# Reading a greasy, basic patch on a helix-turn-helix regulator

The target is a helix-turn-helix transcriptional regulator from *Pseudomonas*, and the site chosen on it poses a mixed chemical problem. An exposed phenylalanine and nearby leucines offer a greasy surface that a binder would want to cover, but arginines surround them, and a histidine, a glutamine and a serine add polar groups. A binder has to bury the one kind of surface while answering the charge of the other.

Target sequence: MPAPHACRAPPPLGRGPVARVQALLADRLQDAPDLEEMAALVGVSRFHLLRAFQKETGLSPRQWAMQLRTCRARGLLRAGVPATDVAHALGFADQSHLNRHFRAAYGITPR

The binder was a helical miniprotein of 80 residues.

Starting design: PTITERFEELIDLHDEVAAKIAETGDEDIARALEAALPDMEELADYVYNGMDPSGPGAAERKRRYSALIDEQVALMRRLL

Predicted structure:
């Protein structure tokens, strides 16, 4: 995949508040925290968190979490997990929601 | 400058006001800064969780939030 935004493994976690939020997001892909909860975890306002997260990752927390979900979805699908189960396990609303994001990331629908 | 760049400048001004509050203890400025927080958070949501750049109302949303940035910059400069 030539696009730099293709859903590959996300960049390594940094240090400090952004890393703590990334860890929370990675741990709760099925039931993602909202921005207020993430900001409270690290003791900053929502706008400071969003700025810091954009600066370190180039993405919003939501975009970063979706990128991680689609990367993990690829792994589960390769392992033979049915797409409906993958969508549930990773917090997609349904298989169609998974297909849409997977296609955006990889250019094909999952099997 | 882009709306994102303008908002980041606004965040820097906000932080300058916060530093002034910490140094002076001025409670009137502290109340004004706290009252601005909902607008700052709405702007951040627009700028960084940014949404539907081409959907219905996108141009109007951009004008609204651009104007809100200008208002907040003016407010922060008055508080400094």
């Amino acid at each position: 995949m030539p696009a730099p935004h293709a859903c590959r493994a996300p960049p390594p976690l940094g240090r400090g508040p952004v890393a703590r939020v990334q860890a929370l997001l990675a741990d709760r892909l099925q039931d993602a925290p909202d921005l207020e909860e993430m900001a409270a975890l690290v003791g900053v306002s929502r706008f400071h968190l969003l700025r810091a997260f954009q600066k370190e990752t180039g993405l919003s927390p939501r975009q970063w979490a979706m990128q991680l979900r689609t990367c993990r979805a690829r792994g589960l699908l390769r392992a033979g997990v049915p797409a409906t189960d993958v969508a549930h396990a990773l917090g997609f609303a349904d298989q169609s929601h998974l297909n849409r994001h997977f296609r955006a990331a990889y250019g094909i629908t999952p099997r | 400058p882009t709306i994102t760049e303008r908002f980041e400048e606004l965040i820097d001004l906000h932080d300058e006001v916060a530093a002034k509050i910490a140094e002076t203890g001025d409670e009137d400025i502290a109340r004004a800064l706290e009252a601005a927080l909902p607008d700052m958070e709405e702007l951040a949501d627009y700028v960084y969780n940014g949404m539907d750049p081409s959907g219905p109302g996108a141009a109007e949303r951009k004008r609204r939030y651009s104007a809100l940035i200008d208002e907040q910059v003016a407010l922060m400069r008055r508080l400094l």

Its first two helices made the interface. From helix 1, the binder's Ile11 and His14 lay against the target's Phe47, Asp12 formed a salt bridge with Arg51, and Asp15 hydrogen-bonded to His48. From helix 2, Leu37, Met40 and Ala44 also covered Phe47, Glu41 paired with Arg46, and Tyr48 lay across Leu50, Arg51 and Gln54. All the structures and all the verdicts on binding below came from a structure prediction model; nothing was measured in the lab.

## Arg51, Phe47 and the two helices that face them

The first variant combined D12T on helix 1 with Y48T on helix 2. It ranked worse than the starting design, which remained the working design. Asp12 had been the salt-bridge partner of the target's Arg51, and Tyr48 had covered Leu50, Arg51 and Gln54. The model gave no trustworthy placement for either threonine. A likely reason is that threonine is uncharged and much smaller than tyrosine, so it could replace neither role, though the pair cannot be separated.

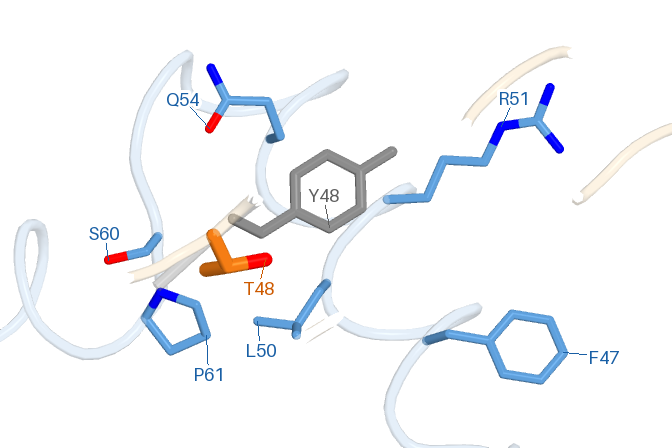
Y48T, with the old side chain in gray, the new one in orange and target residues including Leu50, Arg51 and Gln54 in blue, is laid onto the earlier design's pose. These views use one predicted model apiece and draw its polar contacts as dashes; the text counts only contacts that most of the models share.

The next variant paired E41L with A44V, both on helix 2. Predicted binding was weaker, and neither change was kept. Glu41 had rested on the target's Arg46 and formed a salt bridge with it, while Ala44 had sat against Phe47. The new contacts could not be read with confidence. Leucine has no charge to offer an arginine, which probably counted against it; whether the bulkier valine also hurt is unknown.

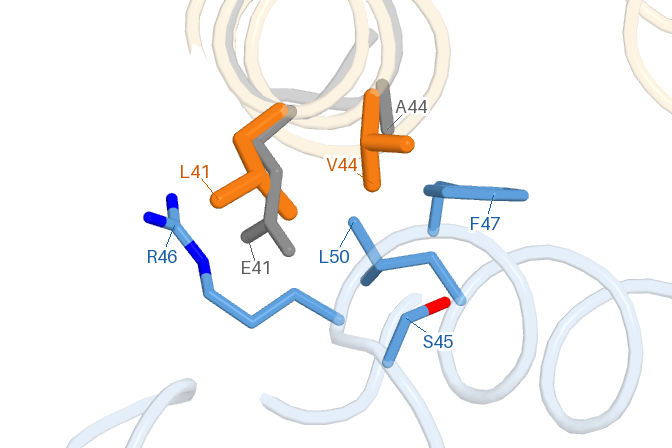
E41L and A44V are laid onto the earlier design's pose, near the target's Arg46, Phe47 and Leu50.

## Helix 2 between Arg46 and Leu50

Another variant brought E41D and D45L together on helix 2. The modelled interface improved, and this became the working design. Asp41 kept the salt bridge with the target's Arg46 and added a side-chain hydrogen bond to the backbone of Phe47. At position 45, an aspartate that had only grazed Leu50 gave way to a leucine that lay firmly against it, and Ala44 now met Leu50 too. Matching a greasy side chain to a greasy neighbor probably helped, but the two changes were not tested apart.

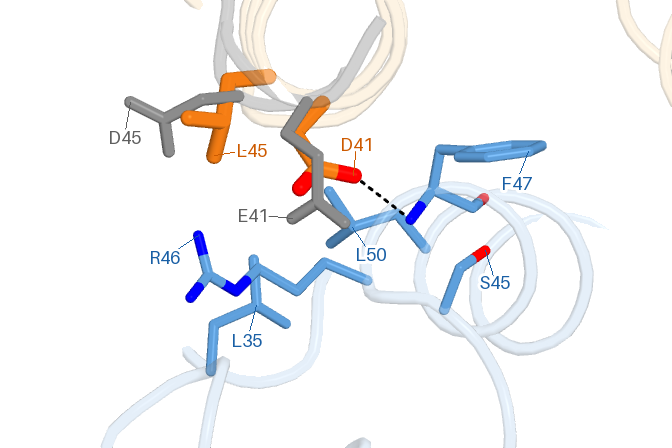
E41D and D45L are shown beside the target's Arg46, Phe47, Leu50 and Leu35.

D41P and N49T, again on helix 2, came next. This variant was less likely to bind, by the model, and the working design stood. Asp41 had held Arg46 and the backbone of Phe47, and Asn49 had hydrogen-bonded to Ser60. In the new model the binder sat elsewhere on the target: Pro41 rested on Gly80, and Thr49 only brushed Ala89. Proline carries no charge and tends to disrupt helices, which may be why the original arrangement was lost.

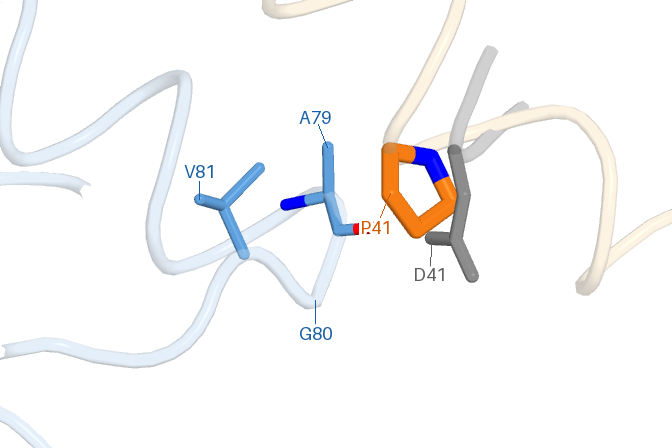
D41P is shown in the new pose, with the old binder laid onto it, near the target's Ala79, Gly80 and Val81.

## Helix 1 along Arg51

The following variant joined D12E on helix 1 to L37K on helix 2. It ranked worse, so Asp12 and Leu37 stayed. Asp12 had formed a salt bridge with the target's Arg51; the longer Glu12, despite the same charge, only skimmed it. Leu37 had covered Phe47, whereas Lys37 held no lasting contact with the target. Putting a positive charge into a patch already rich in arginine was probably unfavorable, although the loss at position 12 may have contributed.

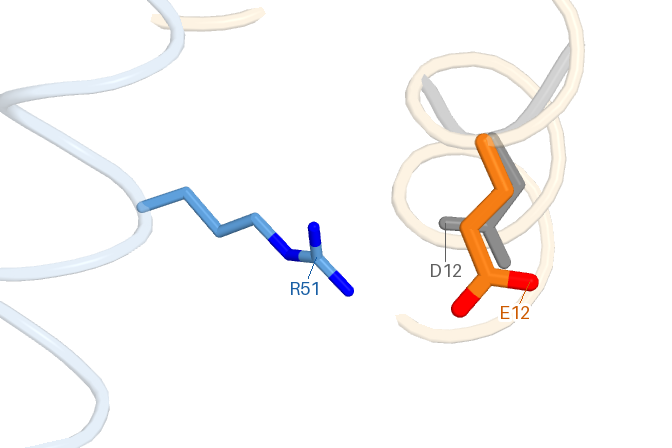
D12E is shown beside the target's Arg51.

E8N, near the start of helix 1, was then combined with Q72K on helix 3. Predicted binding was stronger, and both changes were carried forward. Glu8 had only grazed the target's Arg51; at Asn8 the binder's backbone hydrogen-bonded to Arg51, and the residue lay against it. Position 72 had no steady contact with the target before or after. The closer approach at Arg51 fits the gain, but the contacts do not explain why a neutral residue should do better there than an acidic one.

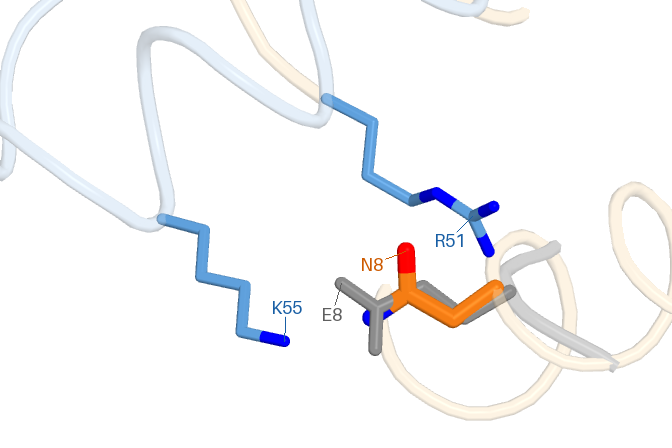
E8N is shown beside the target's Arg51 and Lys55.

I11M and D12N, both on helix 1, made up another variant. The model ranked it about level with the working design, which was left as it was. Met11 still covered Phe47 and Arg51 and now reached Leu50, but Asn12 lost the salt bridge with Arg51. The binder shifted: Phe7 moved onto Phe47, and His14 and Asp15 onto Arg51, while Asn8 and Asp15 lost their hydrogen bonds and Tyr48 left Arg51. New greasy contact may have offset the lost polar pairing.

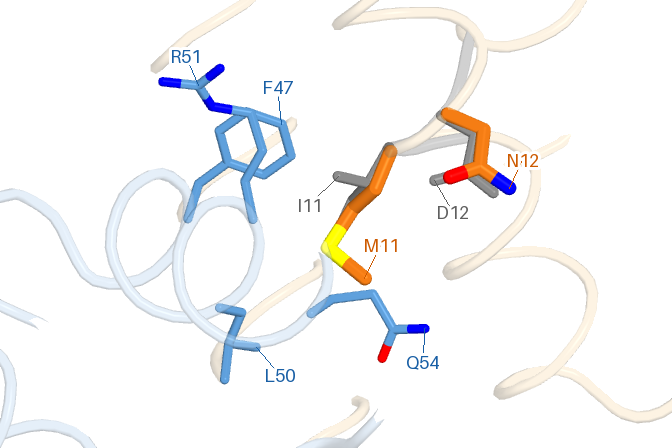
I11M and D12N are shown in the new pose, with the old binder laid onto it, around the target's Phe47, Leu50, Arg51 and Gln54.

## Charge and packing on both sides of Leu50

One variant joined N8D on helix 1 to L45M on helix 2. The modelled interface deteriorated sharply, and the changes were dropped. Asp8 gained a salt bridge with the target's Arg51 but gave up the backbone hydrogen bond and the close packing seen with Asn8. Leu45 had rested on Leu50; Met45 merely grazed Leu50 and Leu35. Weaker greasy contact at position 45 is one plausible cause. An added salt bridge, at any rate, did not rescue the pair.

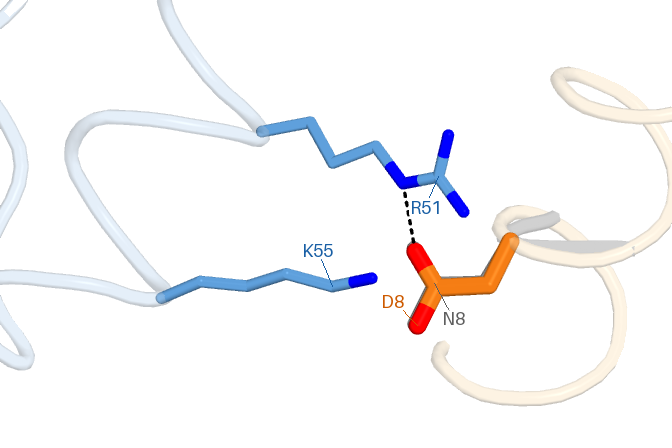
N8D is shown beside the target's Arg51 and Lys55.

F7E and D15A were then tried together on helix 1. The result ranked far worse than the working design, which did not change. Phe7 had only brushed the target's Phe47, while Asp15 had hydrogen-bonded to His48 and lain against it. Neither replacement had a placement worth interpreting. Alanine's side chain cannot form a hydrogen bond, so the loss at His48 may explain part of the drop; the new charge at position 7 is another candidate.

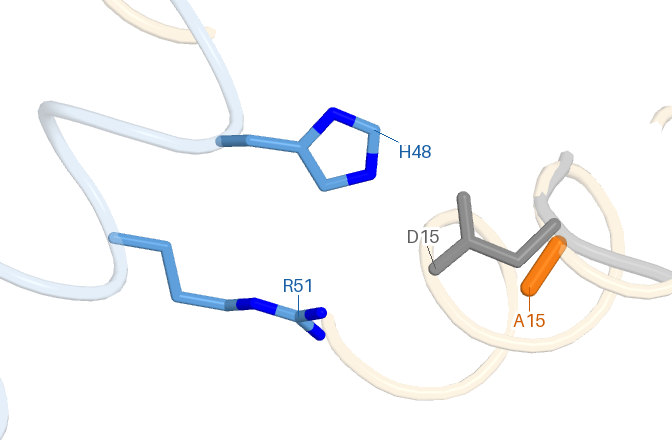
D15A is laid onto the earlier design's pose, beside the target's His48 and Arg51.

On helix 2, D41S was combined with L45M. Predicted binding was much weaker, and Asp41 and Leu45 were retained. Asp41 had formed a salt bridge with the target's Arg46, and Leu45 had covered Leu50. The model was too unsure of the new complex for its contacts to be read. Serine is polar but uncharged, so losing the ionic partner of Arg46 is a reasonable suspect, with the methionine possibly adding to the damage.

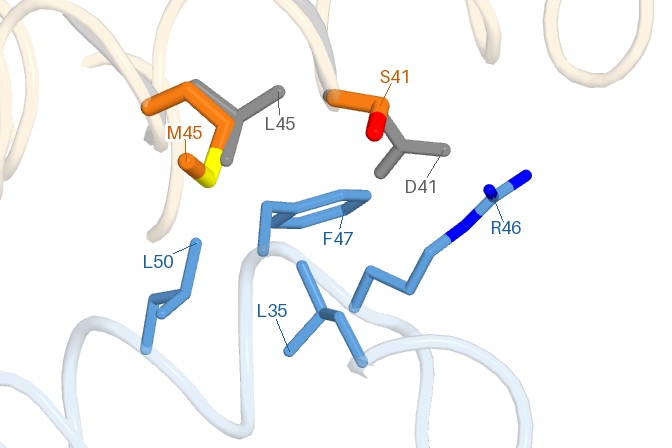
D41S and L45M are laid onto the earlier design's pose, near the target's Arg46, Phe47, Leu50 and Leu35.

Y48W and N49V, neighbors near the end of helix 2, formed another variant. It was far less likely to bind, by the model, and was set aside. Tyr48 had covered the target's Leu50, Arg51 and Gln54, while Asn49 had lightly touched Leu50 and Ser60. No reliable contacts emerged for the replacements. Tryptophan is aromatic like tyrosine but larger, so its size may have been the difficulty; the greasy valine near Ser60 could equally have contributed.

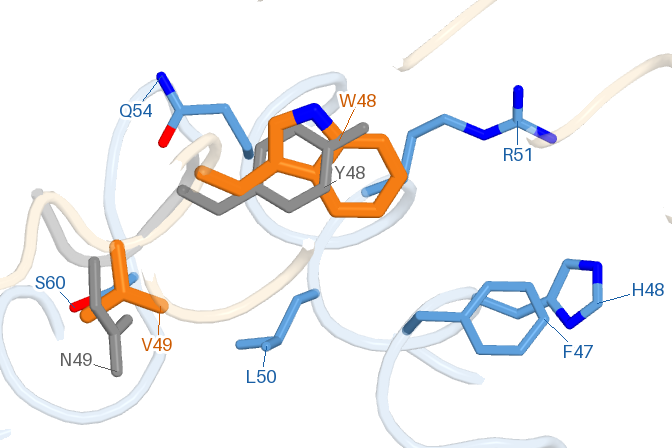
Y48W and N49V are laid onto the earlier design's pose, near the target's Leu50, Arg51, Gln54 and Ser60.

N8Q on helix 1 was tested with D41W on helix 2. This variant fell far below the working design, which was kept. Asn8 had approached the target's Arg51 through its backbone, and Asp41 had paired with Arg46. The model could not place the new side chains convincingly. Tryptophan is bulky and has no negative charge for Arg46, which probably mattered; the separate effect of glutamine remains unknown.

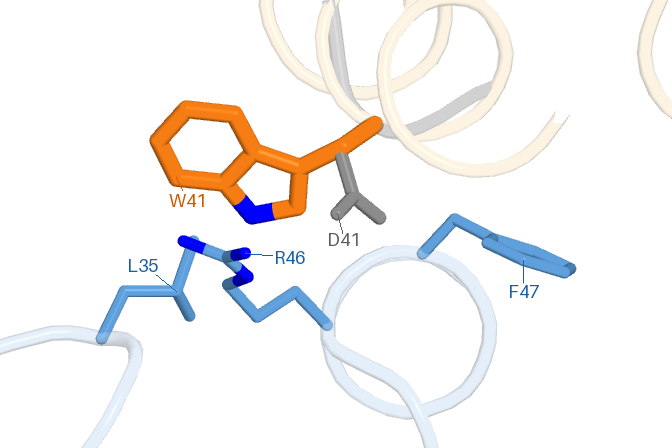
D41W is laid onto the earlier design's pose, near the target's Arg46, Phe47 and Leu35.

## From His48 across to Ser60 and Arg62

D12N and D15E were placed together on helix 1. The pair ranked worse, and both aspartates stayed in the working design. Asn12 lost the salt bridge with the target's Arg51. Glu15 left His48 and instead formed salt bridges with Arg51 and Lys55. The binder shifted, bringing Phe7 onto Phe47 and Ala44 onto Arg46, with a new hydrogen bond from Asp41 to the Arg46 backbone, but Asn8 lost its hydrogen bond and Tyr48 left Arg51 and Gln54. The new ionic contacts evidently did not make up for those losses in the model.

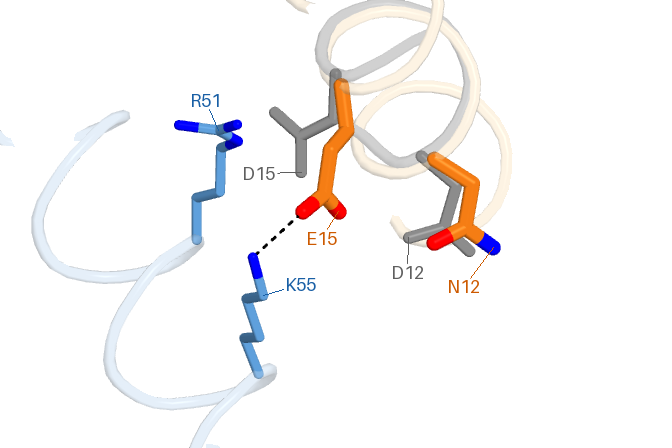
D12N and D15E are shown in the new pose, with the old binder laid onto it, beside the target's Arg51 and Lys55.

F7M on helix 1 was joined to N49D on helix 2. The modelled interface improved, and this variant became the working design. Phe7 had only grazed the target's Phe47, and Met7 made no steady contact. Asn49 had lightly touched Leu50 and Ser60; Asp49 hydrogen-bonded to Ser60, rested against it and formed a salt bridge with Arg62. A negative charge facing an arginine is the likelier source of the gain, though F7M was not tested alone.

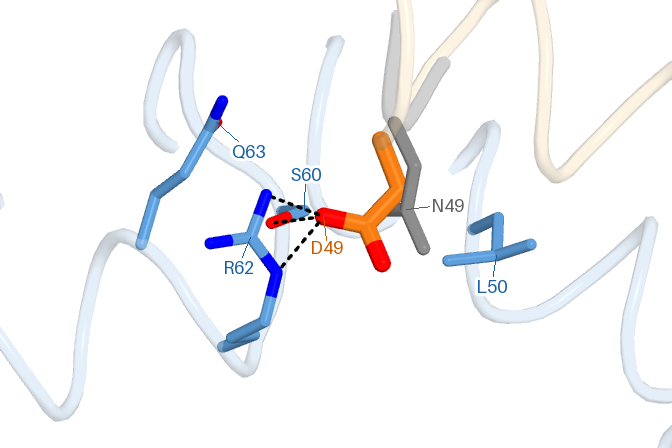
N49D is shown beside the target's Ser60, Arg62, Leu50 and Gln63.

L45H and D49A, both on helix 2, were combined next. Predicted binding was weaker, and the working design was unchanged. Leu45 had covered the target's Leu35 and Leu50, but His45 only skimmed Leu50. Ala49 lost the salt bridge with Arg62 and the hydrogen bond to Ser60, keeping just a light touch on the serine. Alanine has neither charge nor a polar side chain, which fits the loss, as does histidine's poorer match to leucines.

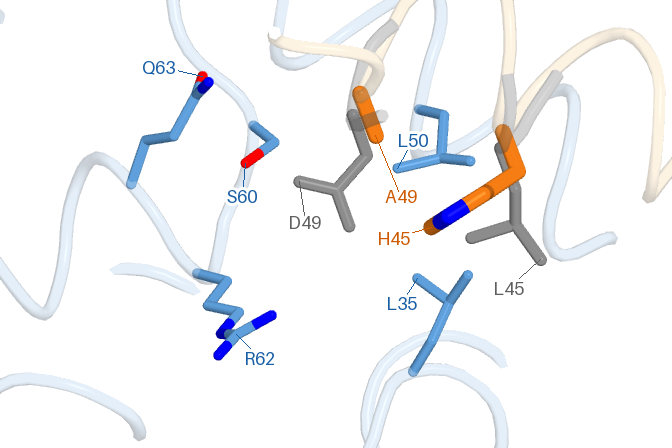
L45H and D49A are shown near the target's Leu35, Leu50, Ser60 and Arg62.

T4G and H14E were introduced together on helix 1. The variant ranked far worse, and neither change was adopted. Thr4 had no steady contact with the target, while His14 had lain against Phe47. The new arrangement was too uncertain to interpret. Glutamate would put a charge beside a greasy aromatic ring, a probable drawback, but the contacts cannot rule out an effect of glycine on the helix.

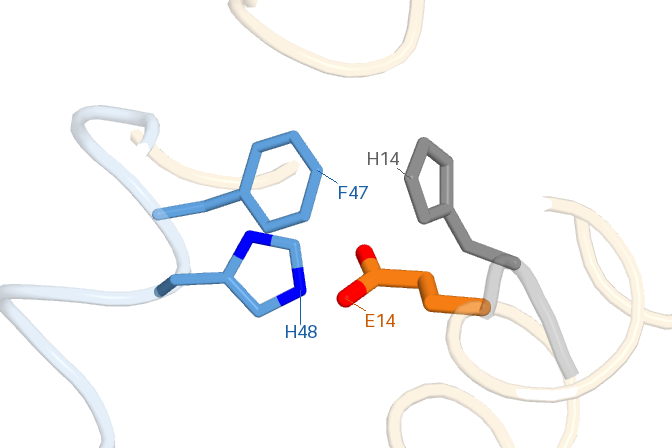
H14E is laid onto the earlier design's pose, beside the target's Phe47 and His48.

## The assembled interface

The best design overall was the one that carried E41D, D45L, E8N, Q72K, F7M and N49D. The model ranked it far better than the start and was confident of its interface.

Final design: PTITERMNELIDLHDEVAAKIAETGDEDIARALEAALPDMDELALYVYDGMDPSGPGAAERKRRYSALIDEKVALMRRLL

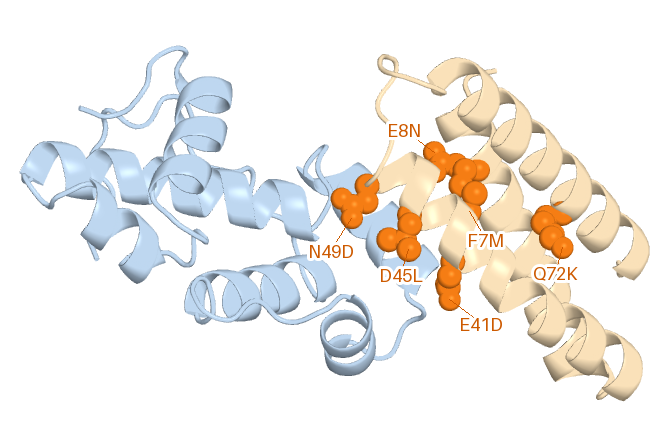
The whole final complex is shown with the target in pale blue, the binder in pale orange and the side chains that differ from the start as orange spheres.

## What this target wants from a binder

The predictions favor a greasy center with acidic residues placed around it. Over the target's Phe47, the binder's Ile11, His14, Leu37, Met40 and Ala44 formed the cover. Methionine was tolerated at position 11 alongside D12N; lysine at 37, valine at 44 and glutamate at 14 each appeared in weaker pairs. Met40 was never varied. Leucine looked best at position 45, against Leu35 and Leu50; methionine and histidine there came only in variants that lost ground.

Around that center, the model favored an acid at position 41 for Arg46, with aspartate in the best design, and aspartate at 49 for Ser60 and Arg62. Neutral replacements at 41 always accompanied a decline. Tyrosine was preferred at 48, where both a small residue and a larger aromatic coincided with losses.

Helix 1 calls for more caution. Asp15 facing His48 was favored over alanine or glutamate, and Asn8 near Arg51 over the alternatives tried, though always in pairs. Asp12 suits Arg51, yet one variant without its charge held level. What the predictions advise against is adding positive charge near the arginines, giving up the greasy cover, or assuming that any new salt bridge will pay for the contacts it displaces.